The target is a Cro/CI family transcriptional regulator from Phenylobacterium sp., possibly a single domain of it.

Target sequence: MQRSMLLSLPKETSVNIDTAIQAVGGKAALARKLGVTHQAVCLWSSQGYAPPQRAIQIAELSGVPGIALVSPTFRQMVHALMGD

Starting antibody Fv, numbered sequentially along each chain: VH: EVQLQQSGPELVQPGASVKISCKTSGYDFTESFTHWVKQSHGKSLEWIGGIDFYDGDTSYKQSFKDKATLTVDKSSSTAYMELNSLTSEDSAVYYCATEAPRYWGQGTLVTVSA VL: DILLTQSPAILSVSPGERVSFSCRASQSIYFNLHWFQQRINGSPRLLIEYATKSRSGIPSRFSGSGSGTDFTLTINSVESEDIADYYCQQGLNYPRTFGSGTKLEIK

Computed backbone of the complex, before any changes:
Amino acid sequence: MQRSMLLSLPKETSVNIDTAIQAVGGKAALARKLGVTHQAVCLWSSQGYAPPQRAIQIAELSGVPGIALVSPTFRQMVHALMGD
Amino acid sequence: EVQLQQSGPELVQPGASVKISCKTSGYDFTESFTHWVKQSHGKSLEWIGGIDFYDGDTSYKQSFKDKATLTVDKSSSTAYMELNSLTSEDSAVYYCATEAPRYWGQGTLVTVSA
Amino acid sequence: DILLTQSPAILSVSPGERVSFSCRASQSIYFNLHWFQQRINGSPRLLIEYATKSRSGIPSRFSGSGSGTDFTLTINSVESEDIADYYCQQGLNYPRTFGSGTKLEIK
């Protein structure tokens, strides 16, 4: 099984949580739409990803694929489980 | 109802500066992003930049970085754009807009003439 | 910067005809394509957001389709009040970019 080809993360990082923030109209706008604090969104921006449940909500709000919004480790796990 | 009210038309001479205001009501914009858009006569819309009301963070299209300065005043729910060193190429209608954007102001006509 | 190419530049149709506006992005913007109407002397008016989602109060004859790089705005049966310029706009990232517009004329 060629899992290494499914773990090519550099191309997946062309869009990310900051892209989603830009798409919805800023950190405060995203926080309002999710019912979370501005600090929570700042944390996600700083670390480069959101929790998986929030990634689903953010993908729906922003049009950015949810797989681009989760941690690299979680993304790798999802790709492995889906046989990608 | 959401309204963005822009300041009135400006007729100015080359080399001058103008400051356009964009006051928001019917929506709490202290936690949103304000975009600024240029439309020259008979031409398409061009994004100038935007500013986050919450923290004053700005983003500019590169071609406007030295032309435009964006600020906000949270207490009056007003965003501002200052255009400097005006030339005839700056003659246009300028819009403010909020969210991604969704709500638009009525536009401010700037005419630069000798 | 993400380039949006609109075609055609001008559409001239009779009342009641079906008309479609094309917008093509230089790279995938997923569903982050928005359509605006601008009547003479008016501000842009958001019609369709996220490629397919109609704004409240927009006539049902307007619809949007597409994703990725190819997007279409459709007016099922054109009315005289639809005379306007129509723009697409990418909402994925900064700088925001707009297509050059399509002018709709009614014969």

All structures and changes in binding described here are computed predictions, and none is a measurement.

The first mutant has aspartate in place of heavy Glu31 and lysine in place of heavy Tyr54. The glutamate grazes target Ala28, Ala29 and Arg32, while the tyrosine rests against Ala28 and His38. The predicted effect of the pair is that binding gets much weaker, so the starting design remains the template, the best design so far. Heavy Asp31 packs on target Ala28 and forms a salt bridge with Arg32, but heavy Lys54 keeps only the His38 contact. A flexible, charged chain may be a poor substitute for a ring on this patch.

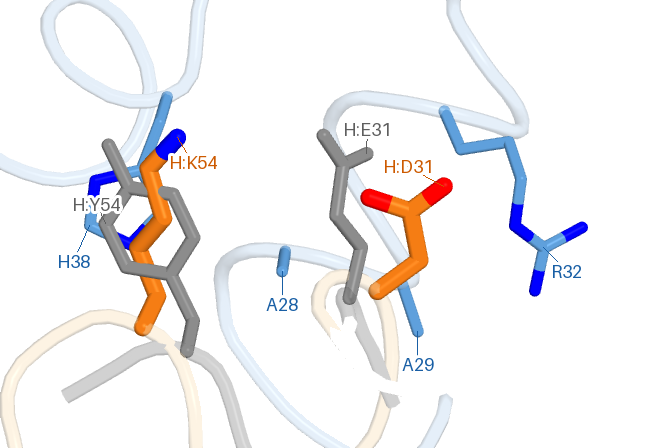
Aspartate in place of heavy Glu31 and lysine in place of heavy Tyr54 near target Ala28, Ala29, Arg32 and His38, with old side chains gray, new ones orange and target residues blue. Only one of the repeated predictions is pictured each time, with dashes for its possible hydrogen bonds; a bond that most other predictions lack is treated as absent in the text.

The next mutant has glutamate in place of heavy Asp55, arginine in place of light Phe31 and valine in place of light Arg55. Of the old residues only the phenylalanine reaches the target, brushing Gly63. It would seem that these swaps leave predicted affinity about where it was, and none is kept. Heavy Glu55 pairs with target Lys27 and packs on His38, while light Arg31 hydrogen-bonds to the backbone of Ala59 and Glu60 and lies against Gly63. Light Val55 stays out of contact. The added contacts do not explain the flat result.

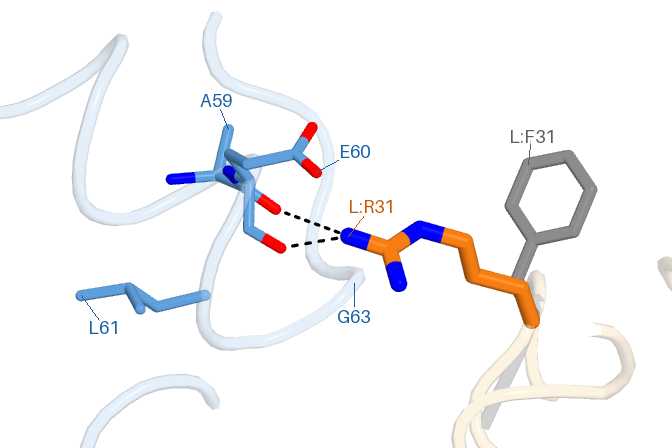
Arginine in place of light Phe31, with target Ala59, Glu60, Leu61 and Gly63.

Aspartate in place of heavy Glu31 returns, now with asparagine in place of heavy Phe33 and leucine in place of light Asn93. The glutamate skims target Ala28, Ala29 and Arg32, the phenylalanine packs on Gly25, and light Asn93 just reaches Gln22. Once these swaps are in the sequence, affinity is predicted to be higher, and this mutant becomes the template. Heavy Asp31 again engages target Ala28 and Arg32. Heavy Asn33 stays against Gly25, adds a backbone hydrogen bond to it, and bonds to Gln22, while light Leu93 only grazes Thr19. Salt bridges also appear from heavy Asp55 to target Lys27 and from heavy Glu99 to Lys33, though light Tyr94 loses a backbone bond to Gln22. The smaller, polar side chains may let the heavy loop settle closer, but no single swap can be credited.

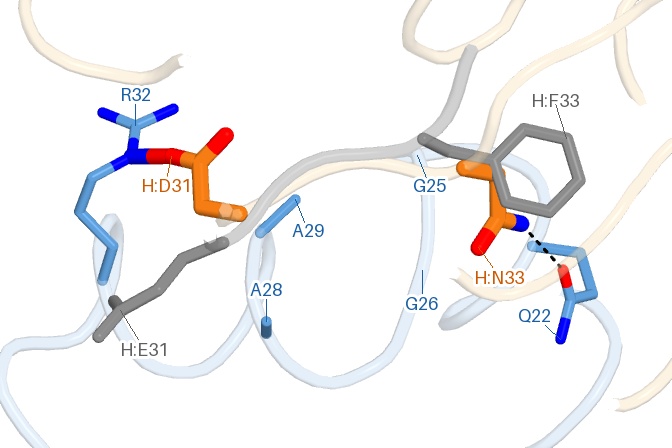
Asparagine in place of heavy Phe33 and aspartate in place of heavy Glu31, with target Gln22, Gly25, Gly26, Ala28, Ala29 and Arg32.

Lysine in place of heavy Tyr54 is next combined with glycine in place of heavy Asp55 and leucine in place of light Tyr50. Heavy Tyr54 covers target Ala28 and His38, and the aspartate pairs with Lys27. Light Tyr50 packs on target Ser62 and bonds to the backbone of Ala23 and Leu61. Where these swaps are made, modelled affinity falls steeply, and the template stands. Neither new heavy residue holds a steady contact, and light Leu50, which has no hydroxyl, merely skims target Glu60 through Gly63. Heavy Asn33 and light Tyr94 also lose their bonds to target Gln22. Stripping contacts from both chains at once probably accounts for the drop.

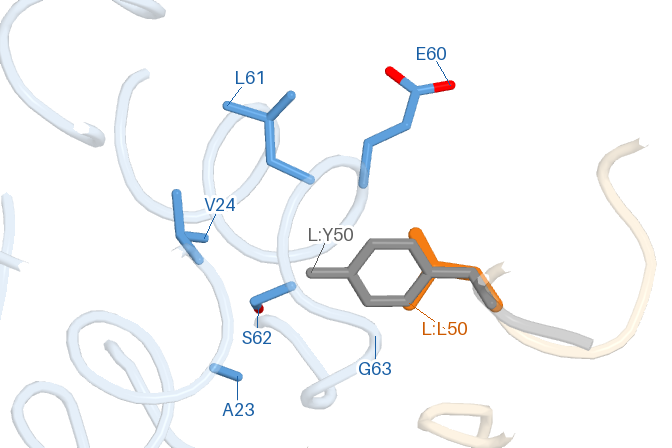
Leucine in place of light Tyr50, with target Ala23, Val24 and Glu60 through Gly63.

Another mutant carries aspartate in place of heavy Ser32 and phenylalanine in place of light Tyr94. The serine lightly touches target Gly25 and Ala29, and the tyrosine both packs on Gln22 and hydrogen-bonds to it. The change is predicted to hurt binding and is not carried forward. Heavy Asp32 gains packing on target Ala29 and a salt bridge with Arg32, while light Phe94 keeps the packing but loses the bond. Either that loss or a second carboxylate beside heavy Asp31 could be responsible.

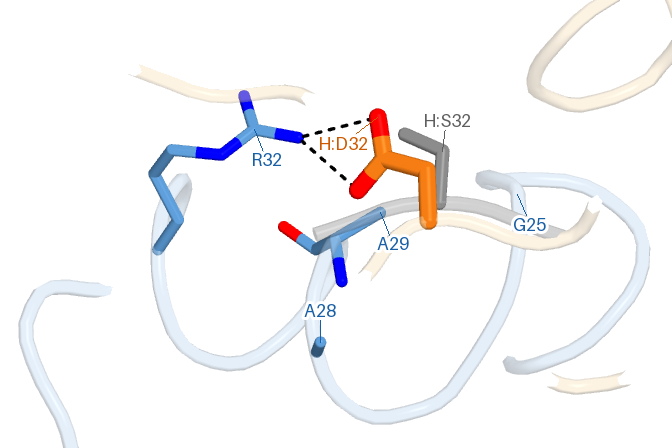
Aspartate in place of heavy Ser32, with target Gly25, Ala28, Ala29 and Arg32.

Arginine in place of light Phe31, which now packs on target Gly63, is then made alone. One would expect this mutant, on the modelling, to bind more tightly than the template, which it replaces. The arginine retains the Gly63 contact and bonds to the backbone of target Ala59 and Glu60. Nearby, light Ser28 and Tyr30 gain bonds to target Thr13, and light Lys53 pairs with Glu60. Ala59 and Glu60 lie near the end of a helix, where backbone carbonyls plausibly welcome a positive hydrogen-bond donor. The earlier mutant with this arginine had other swaps and a different template, either of which could have masked the benefit.

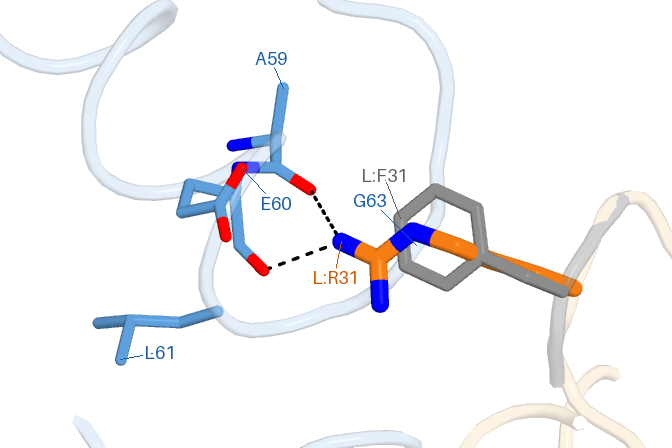
Arginine in place of light Phe31, with target Ala59, Glu60, Leu61 and Gly63.

The following mutant has serine in place of heavy Glu99, arginine in place of light Tyr50 and serine in place of light Gly91. The glutamate pairs with target Lys33, the tyrosine engages Ala23, Leu61 and Ser62, and the glycine grazes Ala23. The predicted effect is far weaker binding, so the template is retained. Heavy Ser99 only brushes target Val24 and Gly25, light Arg50 brushes Leu61, and light Ser91 still brushes Ala23. The bonds from light Gln27, Ser28 and Tyr30 to target Thr13 also vanish. Losing both a salt bridge and the tyrosine's contacts may unseat the interface more widely.

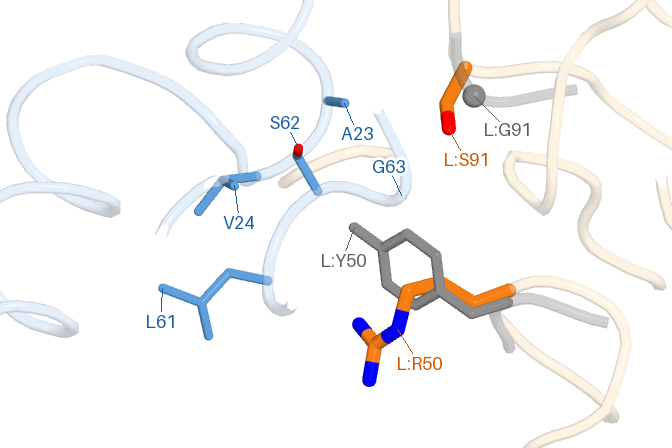
Arginine in place of light Tyr50 and serine in place of light Gly91, with target Ala23, Val24, Leu61, Ser62 and Gly63.

Threonine in place of light Arg96 alters a residue that hydrogen-bonds to the backbone of target Gln22. It would seem that this one swap leaves predicted affinity much lower, and it is dropped. The threonine makes no lasting contact, and heavy Asn33 and light Tyr94 lose their own bonds to target Gln22. The long arginine appears to organize a network around this glutamine that a short side chain cannot reach.

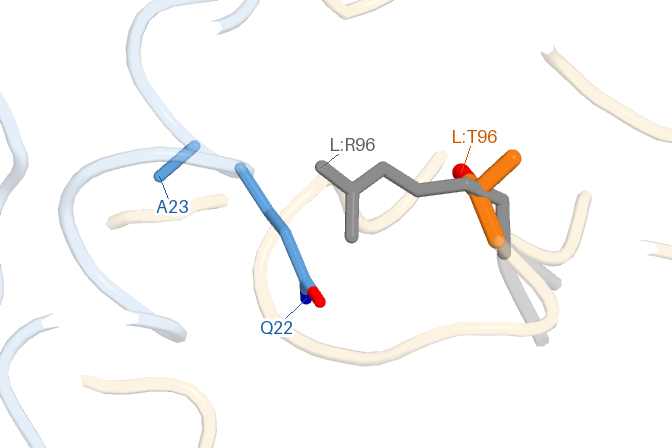
Threonine in place of light Arg96, with target Gln22 and Ala23.

Phenylalanine in place of light Tyr94 now comes alone, at a residue that packs on target Gln22 and bonds to it. With this swap in the sequence, computed affinity is essentially unchanged, and the template keeps its tyrosine. The ring still packs on Gln22, so the hydroxyl seems dispensable. This points to heavy Asp32 as the likelier cause of the earlier paired loss, although the template has since changed.

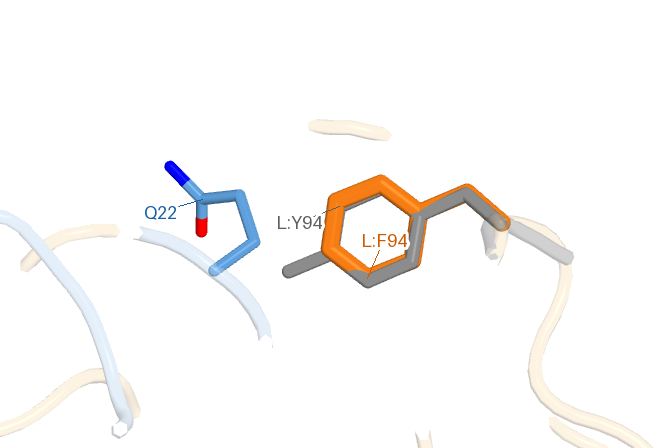
Phenylalanine in place of light Tyr94, with target Gln22.

Glutamate in place of heavy Asp55 is next paired with valine in place of light Asn32. The aspartate forms a salt bridge with target Lys27, and the asparagine bonds to the backbone of Ser62. Where both swaps are made, predicted affinity climbs, giving a new template. The longer heavy Glu55 keeps the salt bridge and also reaches target His38, while light Val32 packs on Gly63. Light Arg31 gains a backbone bond to Gly63 and light Lys53 a bond to the Glu60 backbone, though light Tyr50 loses its bond to Leu61. Added reach on one chain and a snugger fit on the other may both contribute.

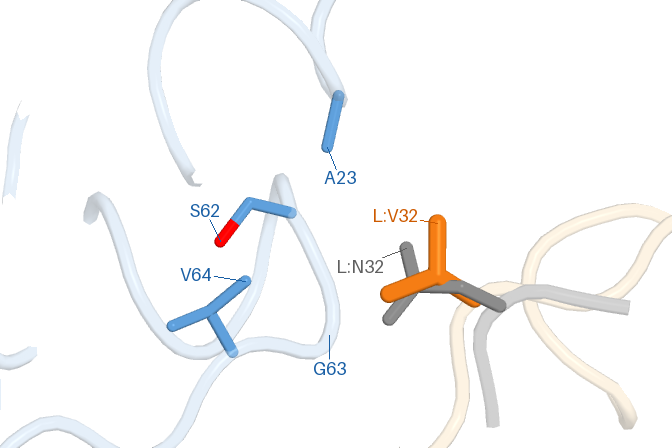
Valine in place of light Asn32, with target Ala23, Ser62, Gly63 and Val64.

Leucine in place of light Val32 enlarges the side chain lying against target Gly63. The change is predicted to hurt binding, so valine stays. The leucine packs on both Ser62 and Gly63, and light Tyr50 regains its bond to target Leu61, but light Gln27, Ser28 and Tyr30 all lose their bonds to target Thr13. The extra bulk may lever this loop away from the target.

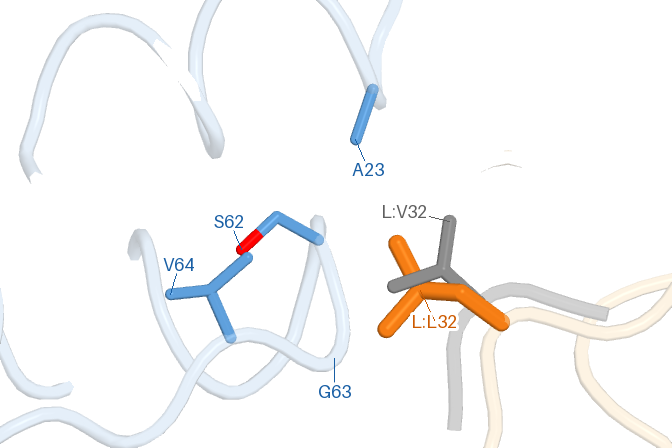
Leucine in place of light Val32, with target Ala23, Ser62, Gly63 and Val64.

Asparagine in place of heavy Asp31 removes the charge from a residue that packs on target Ala28, makes a backbone bond with Ala29 and pairs with Arg32. One would expect this mutant, as modelled, to bind about as tightly as the template, which is kept. Only the Ala28 packing survives, suggesting that the salt bridge adds little, perhaps because water competes for both charges.

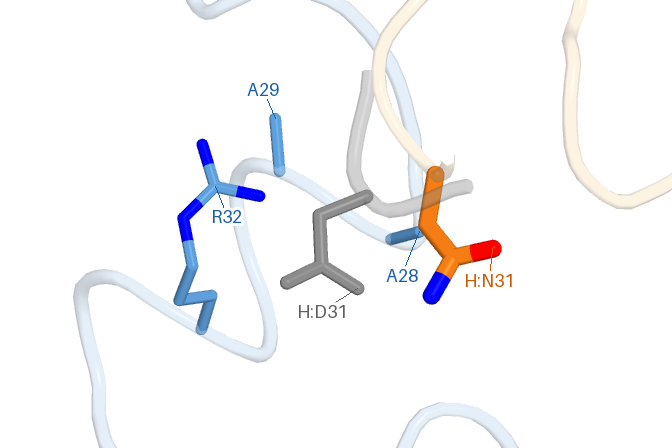
Asparagine in place of heavy Asp31, with target Ala28, Ala29 and Arg32.

A further mutant has glycine in place of heavy Asp31 and arginine in place of light Tyr30. The aspartate engages target Ala28, Ala29 and Arg32, while the tyrosine packs on Val15 and Pro65 and bonds to the Thr13 backbone. The expected effect is weaker binding, and neither swap is adopted. Heavy Gly31 scarcely reaches target Ala28. Light Arg30 keeps Pro65 and bonds to the Gly63 backbone but gives up Val15 and Thr13, and light Arg31 and Lys53 each lose a bond to the target backbone. Lost packing at either site could explain the decline.

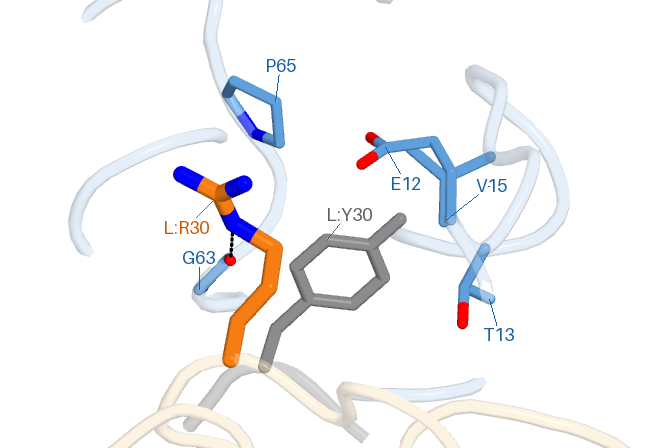
Arginine in place of light Tyr30, with target Glu12, Thr13, Val15, Gly63 and Pro65.

Serine in place of heavy Asp52 then joins histidine in place of light Leu92 and asparagine in place of light Arg96. The aspartate grazes target Lys27, the leucine packs on Thr13, Val15 and Thr19, and the arginine bonds to the Gln22 backbone. It would seem that these swaps leave predicted affinity far lower, and the template stands. The mutant cannot be placed reliably on the target, so its contacts are unknown. Losing light Arg96 may be enough, given the threonine result, though a polar histidine could also suit the leucine's patch poorly.

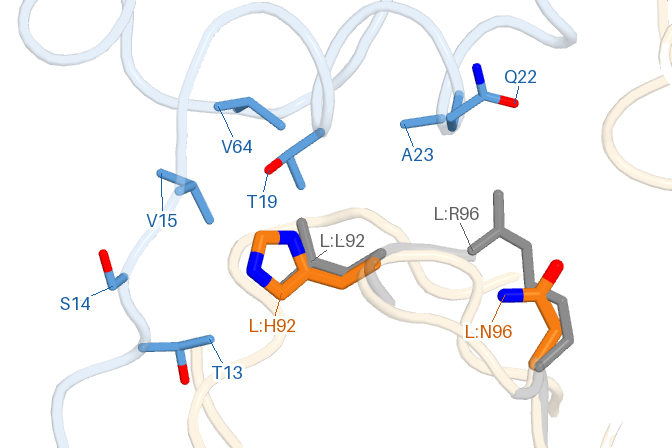
Histidine in place of light Leu92 and asparagine in place of light Arg96, laid onto the template's pose, with target Thr13, Ser14, Val15, Thr19, Gln22, Ala23 and Val64.

Phenylalanine in place of heavy Asn33 restores the starting residue, alongside leucine in place of light Tyr30. The asparagine bonds to target Gln22 and Gly25, and the tyrosine engages Thr13, Val15 and Pro65. Once both are in the sequence, affinity is predicted to be much lower, and they are discarded. Heavy Phe33 only brushes target Gly25, and light Leu30 skims Val15 and Gly63 through Pro65. Heavy Asp31 loses its salt bridge, and light Arg31 its bonds to target Ala59 and Gly63. Neither new side chain can hydrogen-bond, which may loosen both loops.

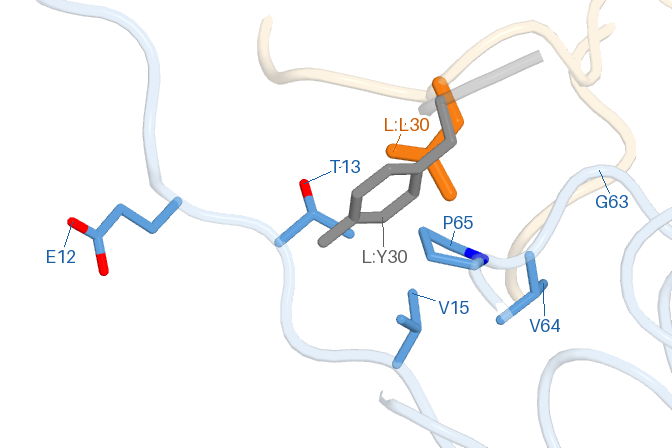
Leucine in place of light Tyr30, with target Glu12, Thr13, Val15, Gly63, Val64 and Pro65.

The best design overall carries heavy Asp31, Asn33 and Glu55 with light Arg31, Val32 and Leu93. Its interface is modelled with confidence, and it is predicted to bind far more tightly than the starting design.

Final sequence: VH: EVQLQQSGPELVQPGASVKISCKTSGYDFTDSNTHWVKQSHGKSLEWIGGIDFYEGDTSYKQSFKDKATLTVDKSSSTAYMELNSLTSEDSAVYYCATEAPRYWGQGTLVTVSA VL: DILLTQSPAILSVSPGERVSFSCRASQSIYRVLHWFQQRINGSPRLLIEYATKSRSGIPSRFSGSGSGTDFTLTINSVESEDIADYYCQQGLLYPRTFGSGTKLEIK

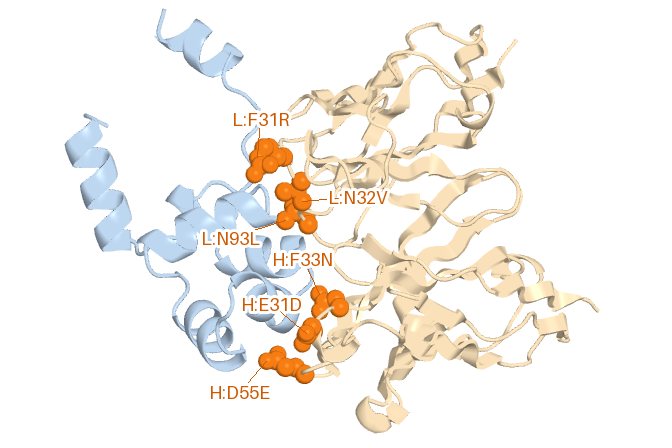
The whole final complex, with the target pale blue, the binder pale orange and side chains that differ from the start as orange spheres.

The predictions favor a binder that offers long hydrogen-bond donors to this target's backbone. The clearest cases, each tested alone, are light Arg96 at target Gln22 and light Arg31 at Ala59 and Glu60. Around Gln22 they also favor a small polar residue at heavy 33 and a ring at light 94, with or without a hydroxyl. Light 32 does best with a compact valine against target Gly63.

Combined swaps give less certain support for tyrosines at light 30 (over target Val15 and Pro65), light 50 (Leu61 and Ser62) and heavy 54 (Ala28 and His38), and for leucine at light 92 (Thr13, Val15 and Thr19). The same holds for glutamates at heavy 55 and 99, facing the target's basic Lys27, Arg32 and Lys33. Heavy 31 accepts either aspartate or asparagine. The predictions argue against shortening light Arg96 or enlarging light Val32 and, more tentatively, against trading those three tyrosines for leucine or basic residues or adding an acid at heavy 32.